Design review of a minibinder against an Actinomycetota DUF2442 domain-containing protein

Target sequence: MTDLHPIVDVVAVRVLSRYIIEVTFADDEVKVIDLEPVLWGEAFAPLVADYELFKAVRVDPDAGTIVWPNGADISPRMLHEKGRPAVPHRHHSTT

Starting binder, 65 residues: SERRERERERRRQRIRKRLREALENNGLINGLFNYKEYGDIIDVLVDLSDEEVRRIIRRIVRALQ

Computed backbone of the complex, before any changes:
């Protein structure tokens, strides 16, 4: 039997400012997330300390989400849950 | 070759995804992940079959519960 549809991958990321990113999901949803509350854990502390490292975030299509060069990533589920809809920028963001 | 190295890197990232999802789905992480905390195991897994990768990830999850 077919399982429930899996969590939708992240396909694009854009850094808007320190700690603030915009992500696009494979279903064309766009969300803006303030990562500052997220980044204070020990595994993510380097991203707070080094803005050049933070800005180096990219999507890895095989990881299915945003990744940083130090090996950190954040699940699409968390990004979707904590993100806010980014309404003015996309023709298809109304759903 | 360079093609093989790129394919191996893509596979490493797919294994990273599988491990993250297994940990998150079992409540062992909250969505924050750093695969380099599992550093050497990912490099071992990349050279194994998909079936063996799945088995080892299940063992990791059980060991952490």
């Amino acid at each position: 039997m077919t399982d429930l549809h899996p969590i939708v991958d992240v396909v694009a990321v854009r850094v808007l400012s320190r700690y603030i990113i915009e992500v696009t999901f494979a279903d064309d949803e766009v969300k803006v997330i303030d990562l500052e509350p997220v980044l204070w854990g020990e595994a993510f502390a380097p991203l707070v300390a080094d803005y050049e490292l933070f800005k180096a975030v990219r999507v890895d299509p095989d990881a299915g989400t945003i990744v940083w060069p130090n090996g950190a990533d954040i699940s699409p589920r968390m990004l979707h849950e904590k993100g806010r809809p980014a309404v003015p920028h996309r023709h298809h963001s109304t759903t | 070759s360079e093609r093989r190295e790129r394919e191996r890197e893509r596979r490493r990232q797919r294994i990273r995804k599988r491990l993250r999802e297994a940990l998150e789905n079992n409540g062992l992480i909250n969505g924050l992940f750093n695969y380099k905390e599992y550093g050497d195991i990912i490099d071992v897994l990349v050279d194994l079959s998909d079936e063996e990768v799945r088995r080892i990830i299940r063992r990791i999850v059980r060991a952490l519960q």

The site combines an acidic patch (target Asp9, Asp60, Asp62 and Asp73), an exposed stretch of backbone from Gly71 to Ser75, and a hydrophobic patch of Phe44, Ile74 and Met78, with Arg77 nearby. The starting binder lays the arginine-rich face of its first helix over the acids. Its short strand and the flanking residues, Gly31 to Tyr35, pair with the exposed backbone.

All structures here, and all gains, losses and ties, come from computation and not from measurement. Each trial alters the best design so far, called the incumbent, and every change is to the binder.

In trial 1, after p.Glu24Arg and p.Lys36Leu, the binder is predicted to bind far more loosely. Glu24, in the first helix, hydrogen bonds to target Ser75 and forms a salt bridge with Arg77, while Lys36, in the second, rests on target Asn70 and Gly71. The variant has no reliable placement. Setting arginine against arginine is a plausible cause, though the leucine may contribute.

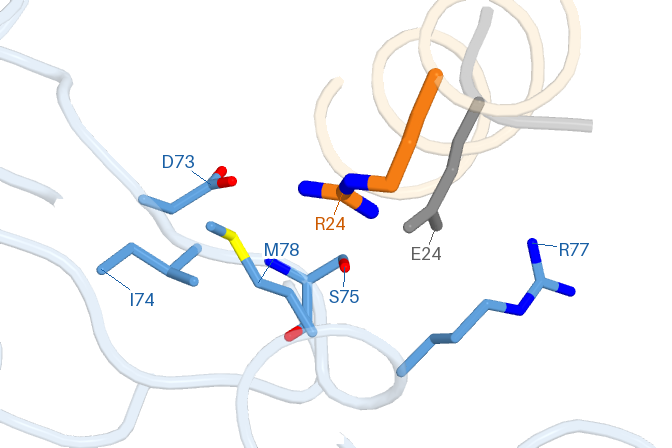
The p.Glu24Arg change, overlaid on the incumbent's pose near target Ser75 and Arg77, with the old side chain gray, the new one orange and target residues blue. Each close-up shows one of several predicted models, with close polar atoms joined by dashes; a bond that most other predictions lack is treated as absent in the text.

In trial 2, after p.Leu32Met and p.Gly39Lys, the predicted affinity is higher. Leu32, on the strand, sits against target Phe44, Ile74 and Met78, and methionine keeps these while also reaching Val38. Position 39, in the second helix, has no lasting target contact either way, and binder Lys36 loses touch with Gly71. The longer, flexible methionine may fill the hydrophobic patch better, but its effect is not isolated. Both changes carry forward.

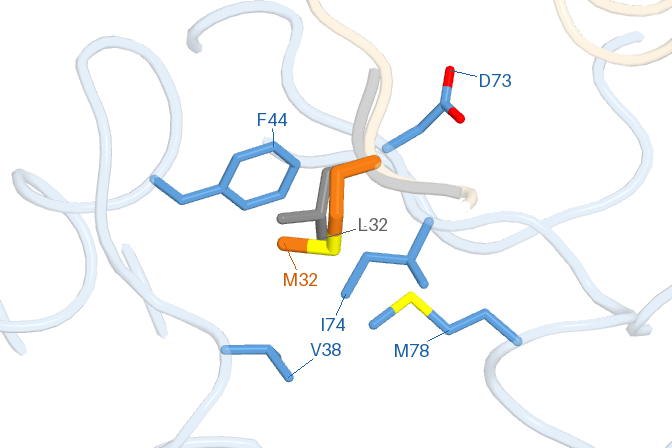
The p.Leu32Met change among target Val38, Phe44, Ile74 and Met78.

In trial 3, p.Arg20Tyr with p.Glu21Asp is expected to make a far looser binder than the incumbent. Arg20, in the first helix, forms a salt bridge with target Asp73, hydrogen bonds to the Ala63 backbone and lies against Thr65 and Ser75. Binder Glu21 sits near the like charge of target Asp9. No dependable pose emerges, perhaps because tyrosine cannot supply the positive charge and aspartate leaves the repulsive one in place.

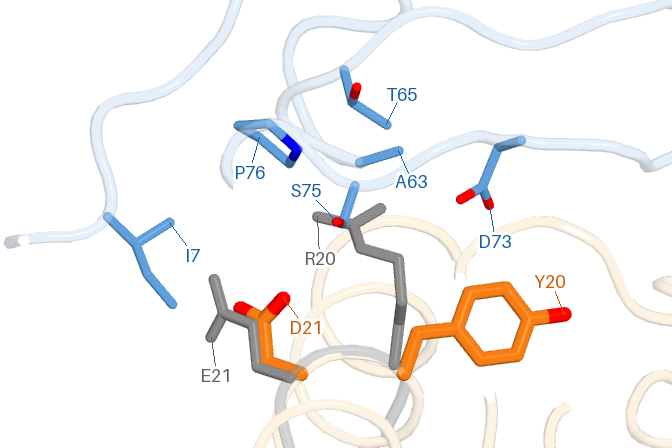
The p.Arg20Tyr and p.Glu21Asp changes, overlaid on the incumbent's pose near target Ala63, Thr65 and Asp73.

Trial 4 sets p.Lys36Gln and p.Arg59Glu against the incumbent, and the prediction is better. Lys36 rests on target Asn70, whereas glutamine only grazes Asn70 and Gly71. Position 59, in the third helix, holds no steady contact before or after. The contacts do not explain the gain. Both changes carry forward, so the incumbent now has Met32, Gln36, Lys39 and Glu59.

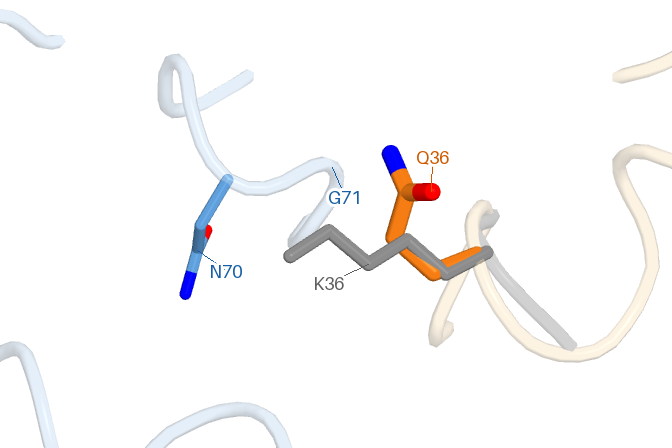
The p.Lys36Gln change beside target Asn70 and Gly71.

In trial 5, after p.Arg14Tyr and p.Gly31Gln, the binder is predicted to bind much more loosely. Arg14, in the first helix, forms a salt bridge with target Asp62, and Gly31, in the loop before the strand, makes a backbone hydrogen bond with target Ser75. The variant's position is uncertain. Tyrosine removes the charge pairing, and glutamine may resist a backbone shape that glycine adopts easily.

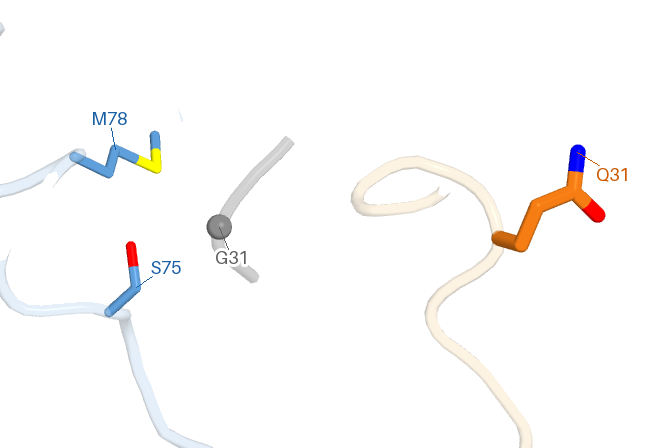
The p.Gly31Gln change, overlaid on the incumbent's pose near target Ser75 and Met78.

In trial 6, after p.Gln13Leu and p.Glu21Gln, the computed affinity is far lower. Gln13, in the first helix, lies against target Asp60, Asp62 and Ala63, a largely polar setting that may suit leucine poorly. Neutralizing binder Glu21 should ease repulsion from target Asp9, yet the pair yields no trustworthy pose.

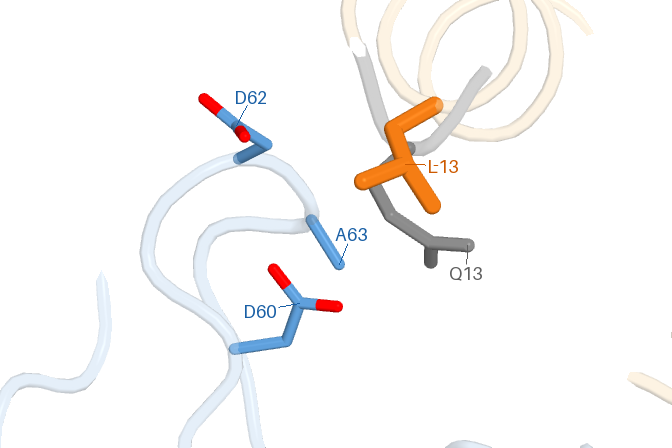
The p.Gln13Leu change beside target Asp60, Asp62 and Ala63.

In trial 7, p.Glu24Tyr with p.Phe33Leu is predicted to make a much weaker binder than the incumbent. In the incumbent, Glu24 hydrogen bonds to target Ser75 and leans on Arg77, while Phe33, on the strand, pairs with the backbone of target Asp73 and packs against that residue. The variant finds no clear placement. Losing either the carboxylate or the phenyl ring could be responsible.

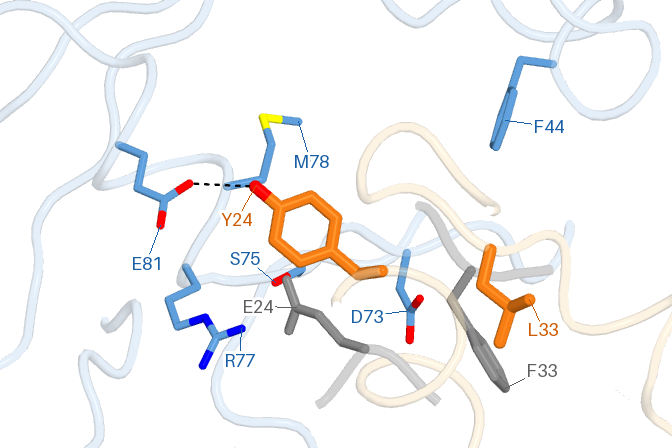
The p.Glu24Tyr and p.Phe33Leu changes near target Asp73, Ser75 and Arg77.

Trial 8 compares p.Arg20Leu and p.Phe33Gln with the incumbent, and the prediction is far worse. Both original residues engage target Asp73, Arg20 by charge and Phe33 by backbone pairing and packing. The variant cannot be placed with confidence. Leucine offers neither a salt bridge nor a side-chain hydrogen bond, and glutamine may support the strand less well than a ring.

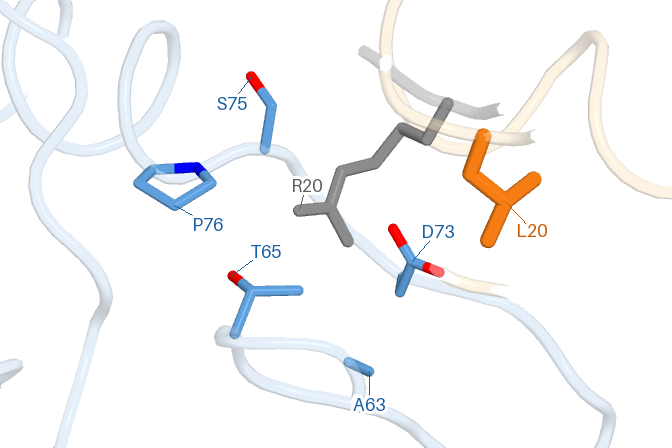
The p.Arg20Leu change, overlaid on the incumbent's pose near target Ala63, Thr65 and Asp73.

In trial 9, after p.Lys17Arg and p.Glu24Phe, the binder is expected to bind far more loosely. Arg17, in the first helix, keeps lysine's salt bridge to target Asp9 but loses its contact with Ala63. Phe24 lies against target Ser75, Arg77 and Met78 without glutamate's hydrogen bond. Binder Glu21 now bonds to Ser75, and Arg20 gains packing on Asp73 and Ile74. However, binder Arg10 and Arg14 stop packing on Asp62, and Gln13 leaves Asp60. The helix seems to shift, gaining at one end at the other's expense.

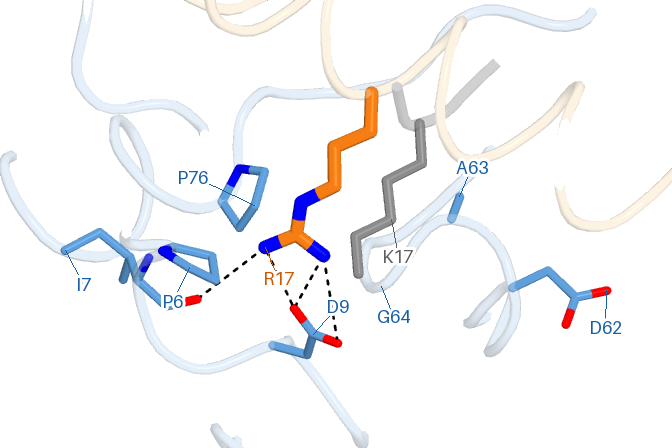
The p.Lys17Arg change near target Asp9, Asp62 and Ala63.

In trial 10, after p.Asn34Glu and p.Tyr35Phe, the modelled affinity is much lower. Position 34, on the strand, touches target Ala43 as either residue. Phe35, starting the second helix, still rests on target Gly71 but lacks the backbone hydrogen bond that Tyr35 makes there. Binder Arg16 loses packing on Asp73, although Glu24 regains its salt bridge with Arg77. The strand pairing may be fraying, and an added negative charge may be unwelcome on this acidic target.

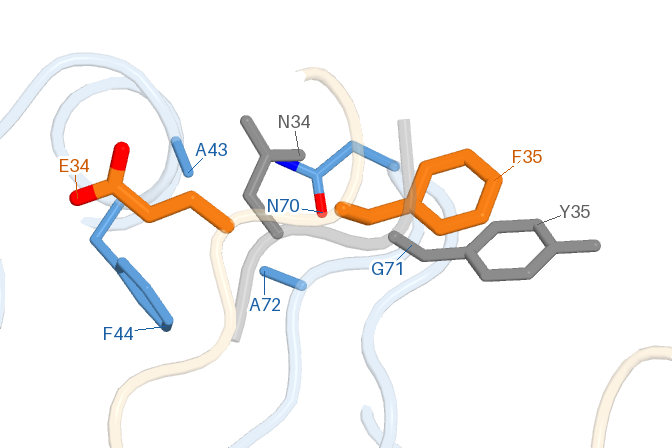
The p.Asn34Glu and p.Tyr35Phe changes near target Ala43 and Gly71.

In trial 11, p.Lys17Arg with p.Glu24Lys is expected to leave the binder far looser than the incumbent. No reliable pose shows what becomes of the links from Lys17 to target Asp9 and from Glu24 to Ser75. Lysine at 24 would face the like charge of target Arg77, but Arg17 recurs from trial 9 and may also be costly.

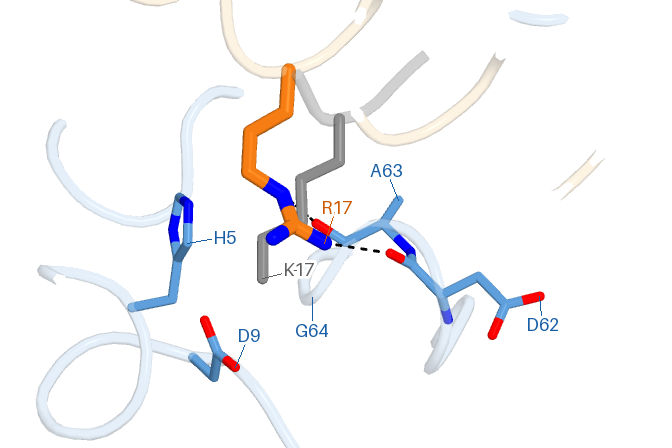
The p.Lys17Arg change with target His5, Asp9 and Ala63.

Trial 12 weighs p.Glu24Asp and p.Phe33Gly against the incumbent, and the prediction is much worse. The variant has no settled placement. Aspartate keeps the charge but may be too short to reach target Ser75 and Arg77. Glycine removes the ring beside target Asp73 and may make the strand too flexible to pair well.

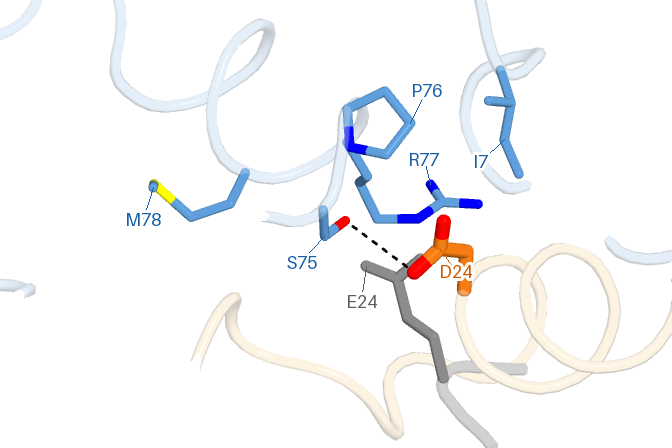
The p.Glu24Asp change beside target Ser75 and Arg77.

In trial 13, after p.Arg14His and p.Arg16Asp, the binder is predicted to bind far more weakly. Arg16, in the first helix, forms a salt bridge with target Asp73, hydrogen bonds to the Gly71 backbone and lies against Val67. Aspartate would put acid against acid, while a mostly neutral histidine is a poor substitute for Arg14 at target Asp62. These mismatches may explain why no dependable pose appears.

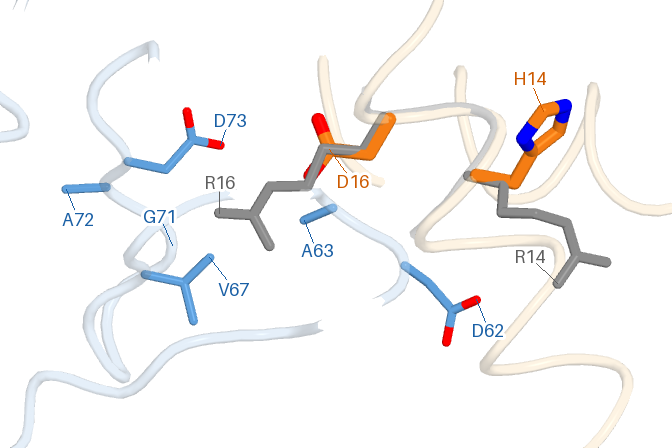
The p.Arg14His and p.Arg16Asp changes, overlaid on the incumbent's pose near target Asp62 and Asp73.

In trial 14, after p.Arg16Leu and p.Phe33Leu, the predicted affinity is far lower. Leucine at 16 could in principle pack on target Val67, but it cannot make arginine's polar bonds to Asp73 and Gly71. The Phe33 ring beside Asp73 is gone too, and the variant's placement is uncertain. Merely avoiding a charge clash at 16 does not rescue this combination.

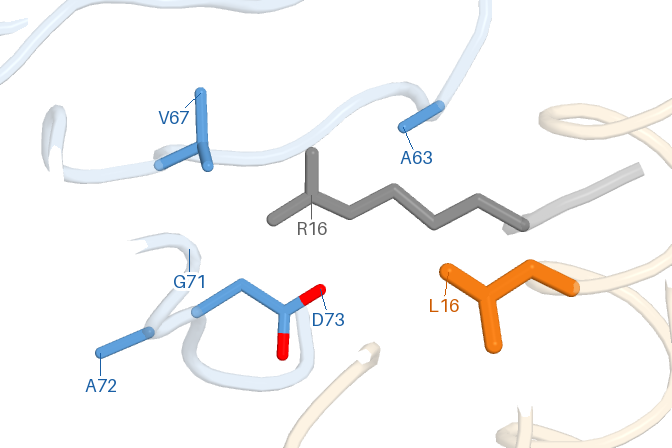
The p.Arg16Leu change near target Val67, Gly71 and Asp73.

In trial 15, p.Asn25Gly with p.Asn30Asp is predicted to make the binder neither appreciably tighter nor looser than the incumbent. Asn25, in the first helix, only brushes target Ile7 and Arg77, and glycine holds no steady contact. Loop position 30 grazes target Met78 as either residue. Such marginal contacts presumably contribute little, and the incumbent stays.

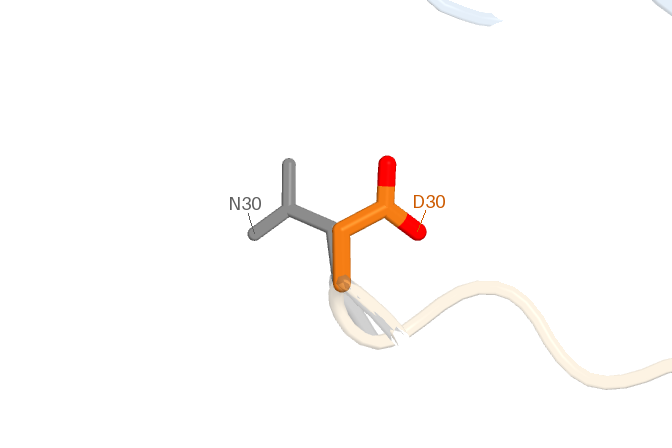
The p.Asn30Asp change, with no target residue close enough to draw.

Trial 16 sets p.Lys17Leu and p.Glu24Asn against the incumbent, and the prediction is far worse. Leucine cannot replace the salt bridge from Lys17 to target Asp9, and asparagine is shorter than Glu24 and uncharged beside target Arg77. No clear pose results, plausibly because the helix loses polar attachments of both signs.

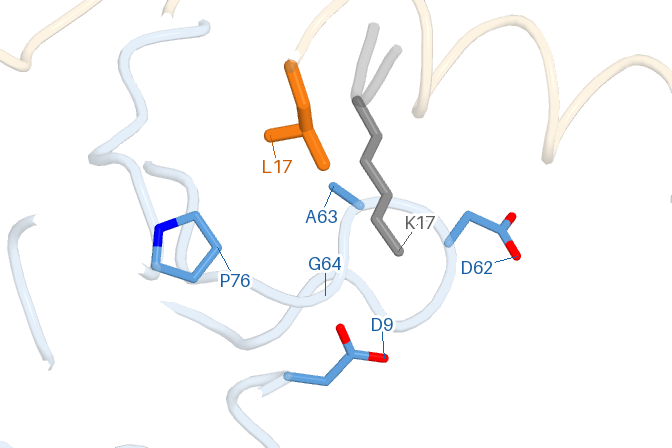
The p.Lys17Leu change near target Asp9 and Ala63.

In trial 17, after p.Met32Gly and p.Asn34Asp, the binder is predicted to bind more loosely. Met32 packs against target Val38, Phe44 and Met78 in the incumbent, whereas glycine only skims Phe44, Asp73, Ile74 and Met78. Asp34 keeps the contact with target Ala43. Binder Tyr35 loses its backbone bond to Gly71, and Arg16 trades packing on Asp73 for Ala63. The uncovered hydrophobic patch is a likely cost, though the same Tyr35 bond also disappears with an acid at 34 in trial 10.

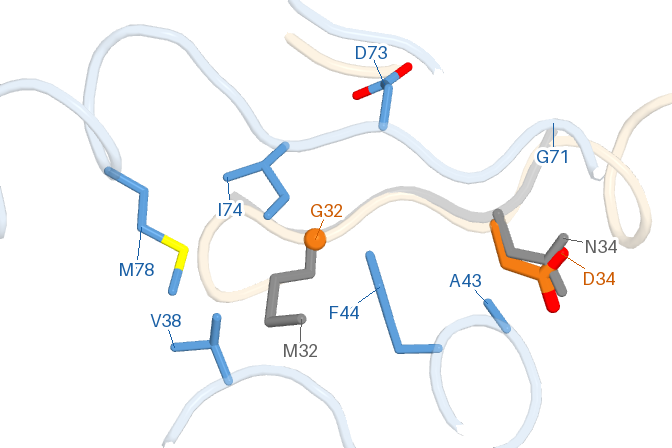
The p.Met32Gly and p.Asn34Asp changes near target Val38, Ala43, Phe44 and Met78.

In trial 18, after p.Phe33Tyr and p.Tyr35Phe, the computed affinity is far lower. One ring gains a hydroxyl and the other loses one, yet both residues keep their packing and backbone bonds, with target Asp73 and Gly71 respectively. The contacts do not account for the drop. Phe35 is shared with trial 10, which makes it a suspect without isolating it.

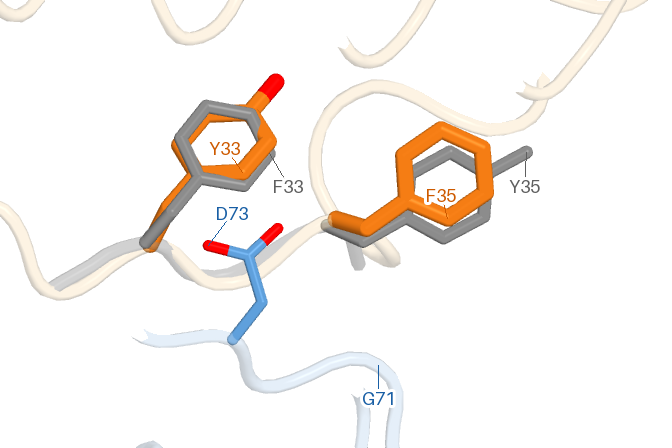
The p.Phe33Tyr and p.Tyr35Phe changes beside target Gly71 and Asp73.

The best design overall comes from trial 4 and carries p.Leu32Met, p.Lys36Gln, p.Gly39Lys and p.Arg59Glu. It is predicted to bind far better than the start, with a confidently modelled interface.

Final sequence: SERRERERERRRQRIRKRLREALENNGLINGMFNYQEYKDIIDVLVDLSDEEVRRIIREIVRALQ

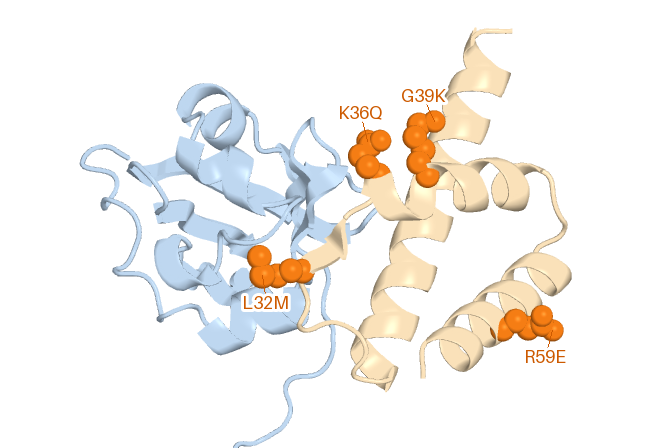
The final complex, with the target pale blue, the binder pale orange and the side chains that differ from the start as orange spheres.

The predictions favor a binder that meets the target's acids with long, positive side chains: Arg14 at Asp62, Lys17 at Asp9, and Arg16 and Arg20 at Asp73. They favor a polar Gln13 beside target Asp60 and Asp62, and a full-length acid, Glu24, at target Ser75 and Arg77. Along the strand they favor Gly31, Phe33 and Tyr35, pairing with the backbone of target Ser75, Asp73 and Gly71, with a neutral Asn34 and a long hydrophobic Met32 covering Val38, Phe44 and Met78.

Because every trial pairs changes, these preferences are inferences. The predictions argue against removing or reversing the helix's paired charges, stripping the side chain from position 32, or assuming that similar residues are interchangeable at 33 and 35. The peripheral binder positions 25, 30, 36, 39 and 59 appear to leave the most room for variation.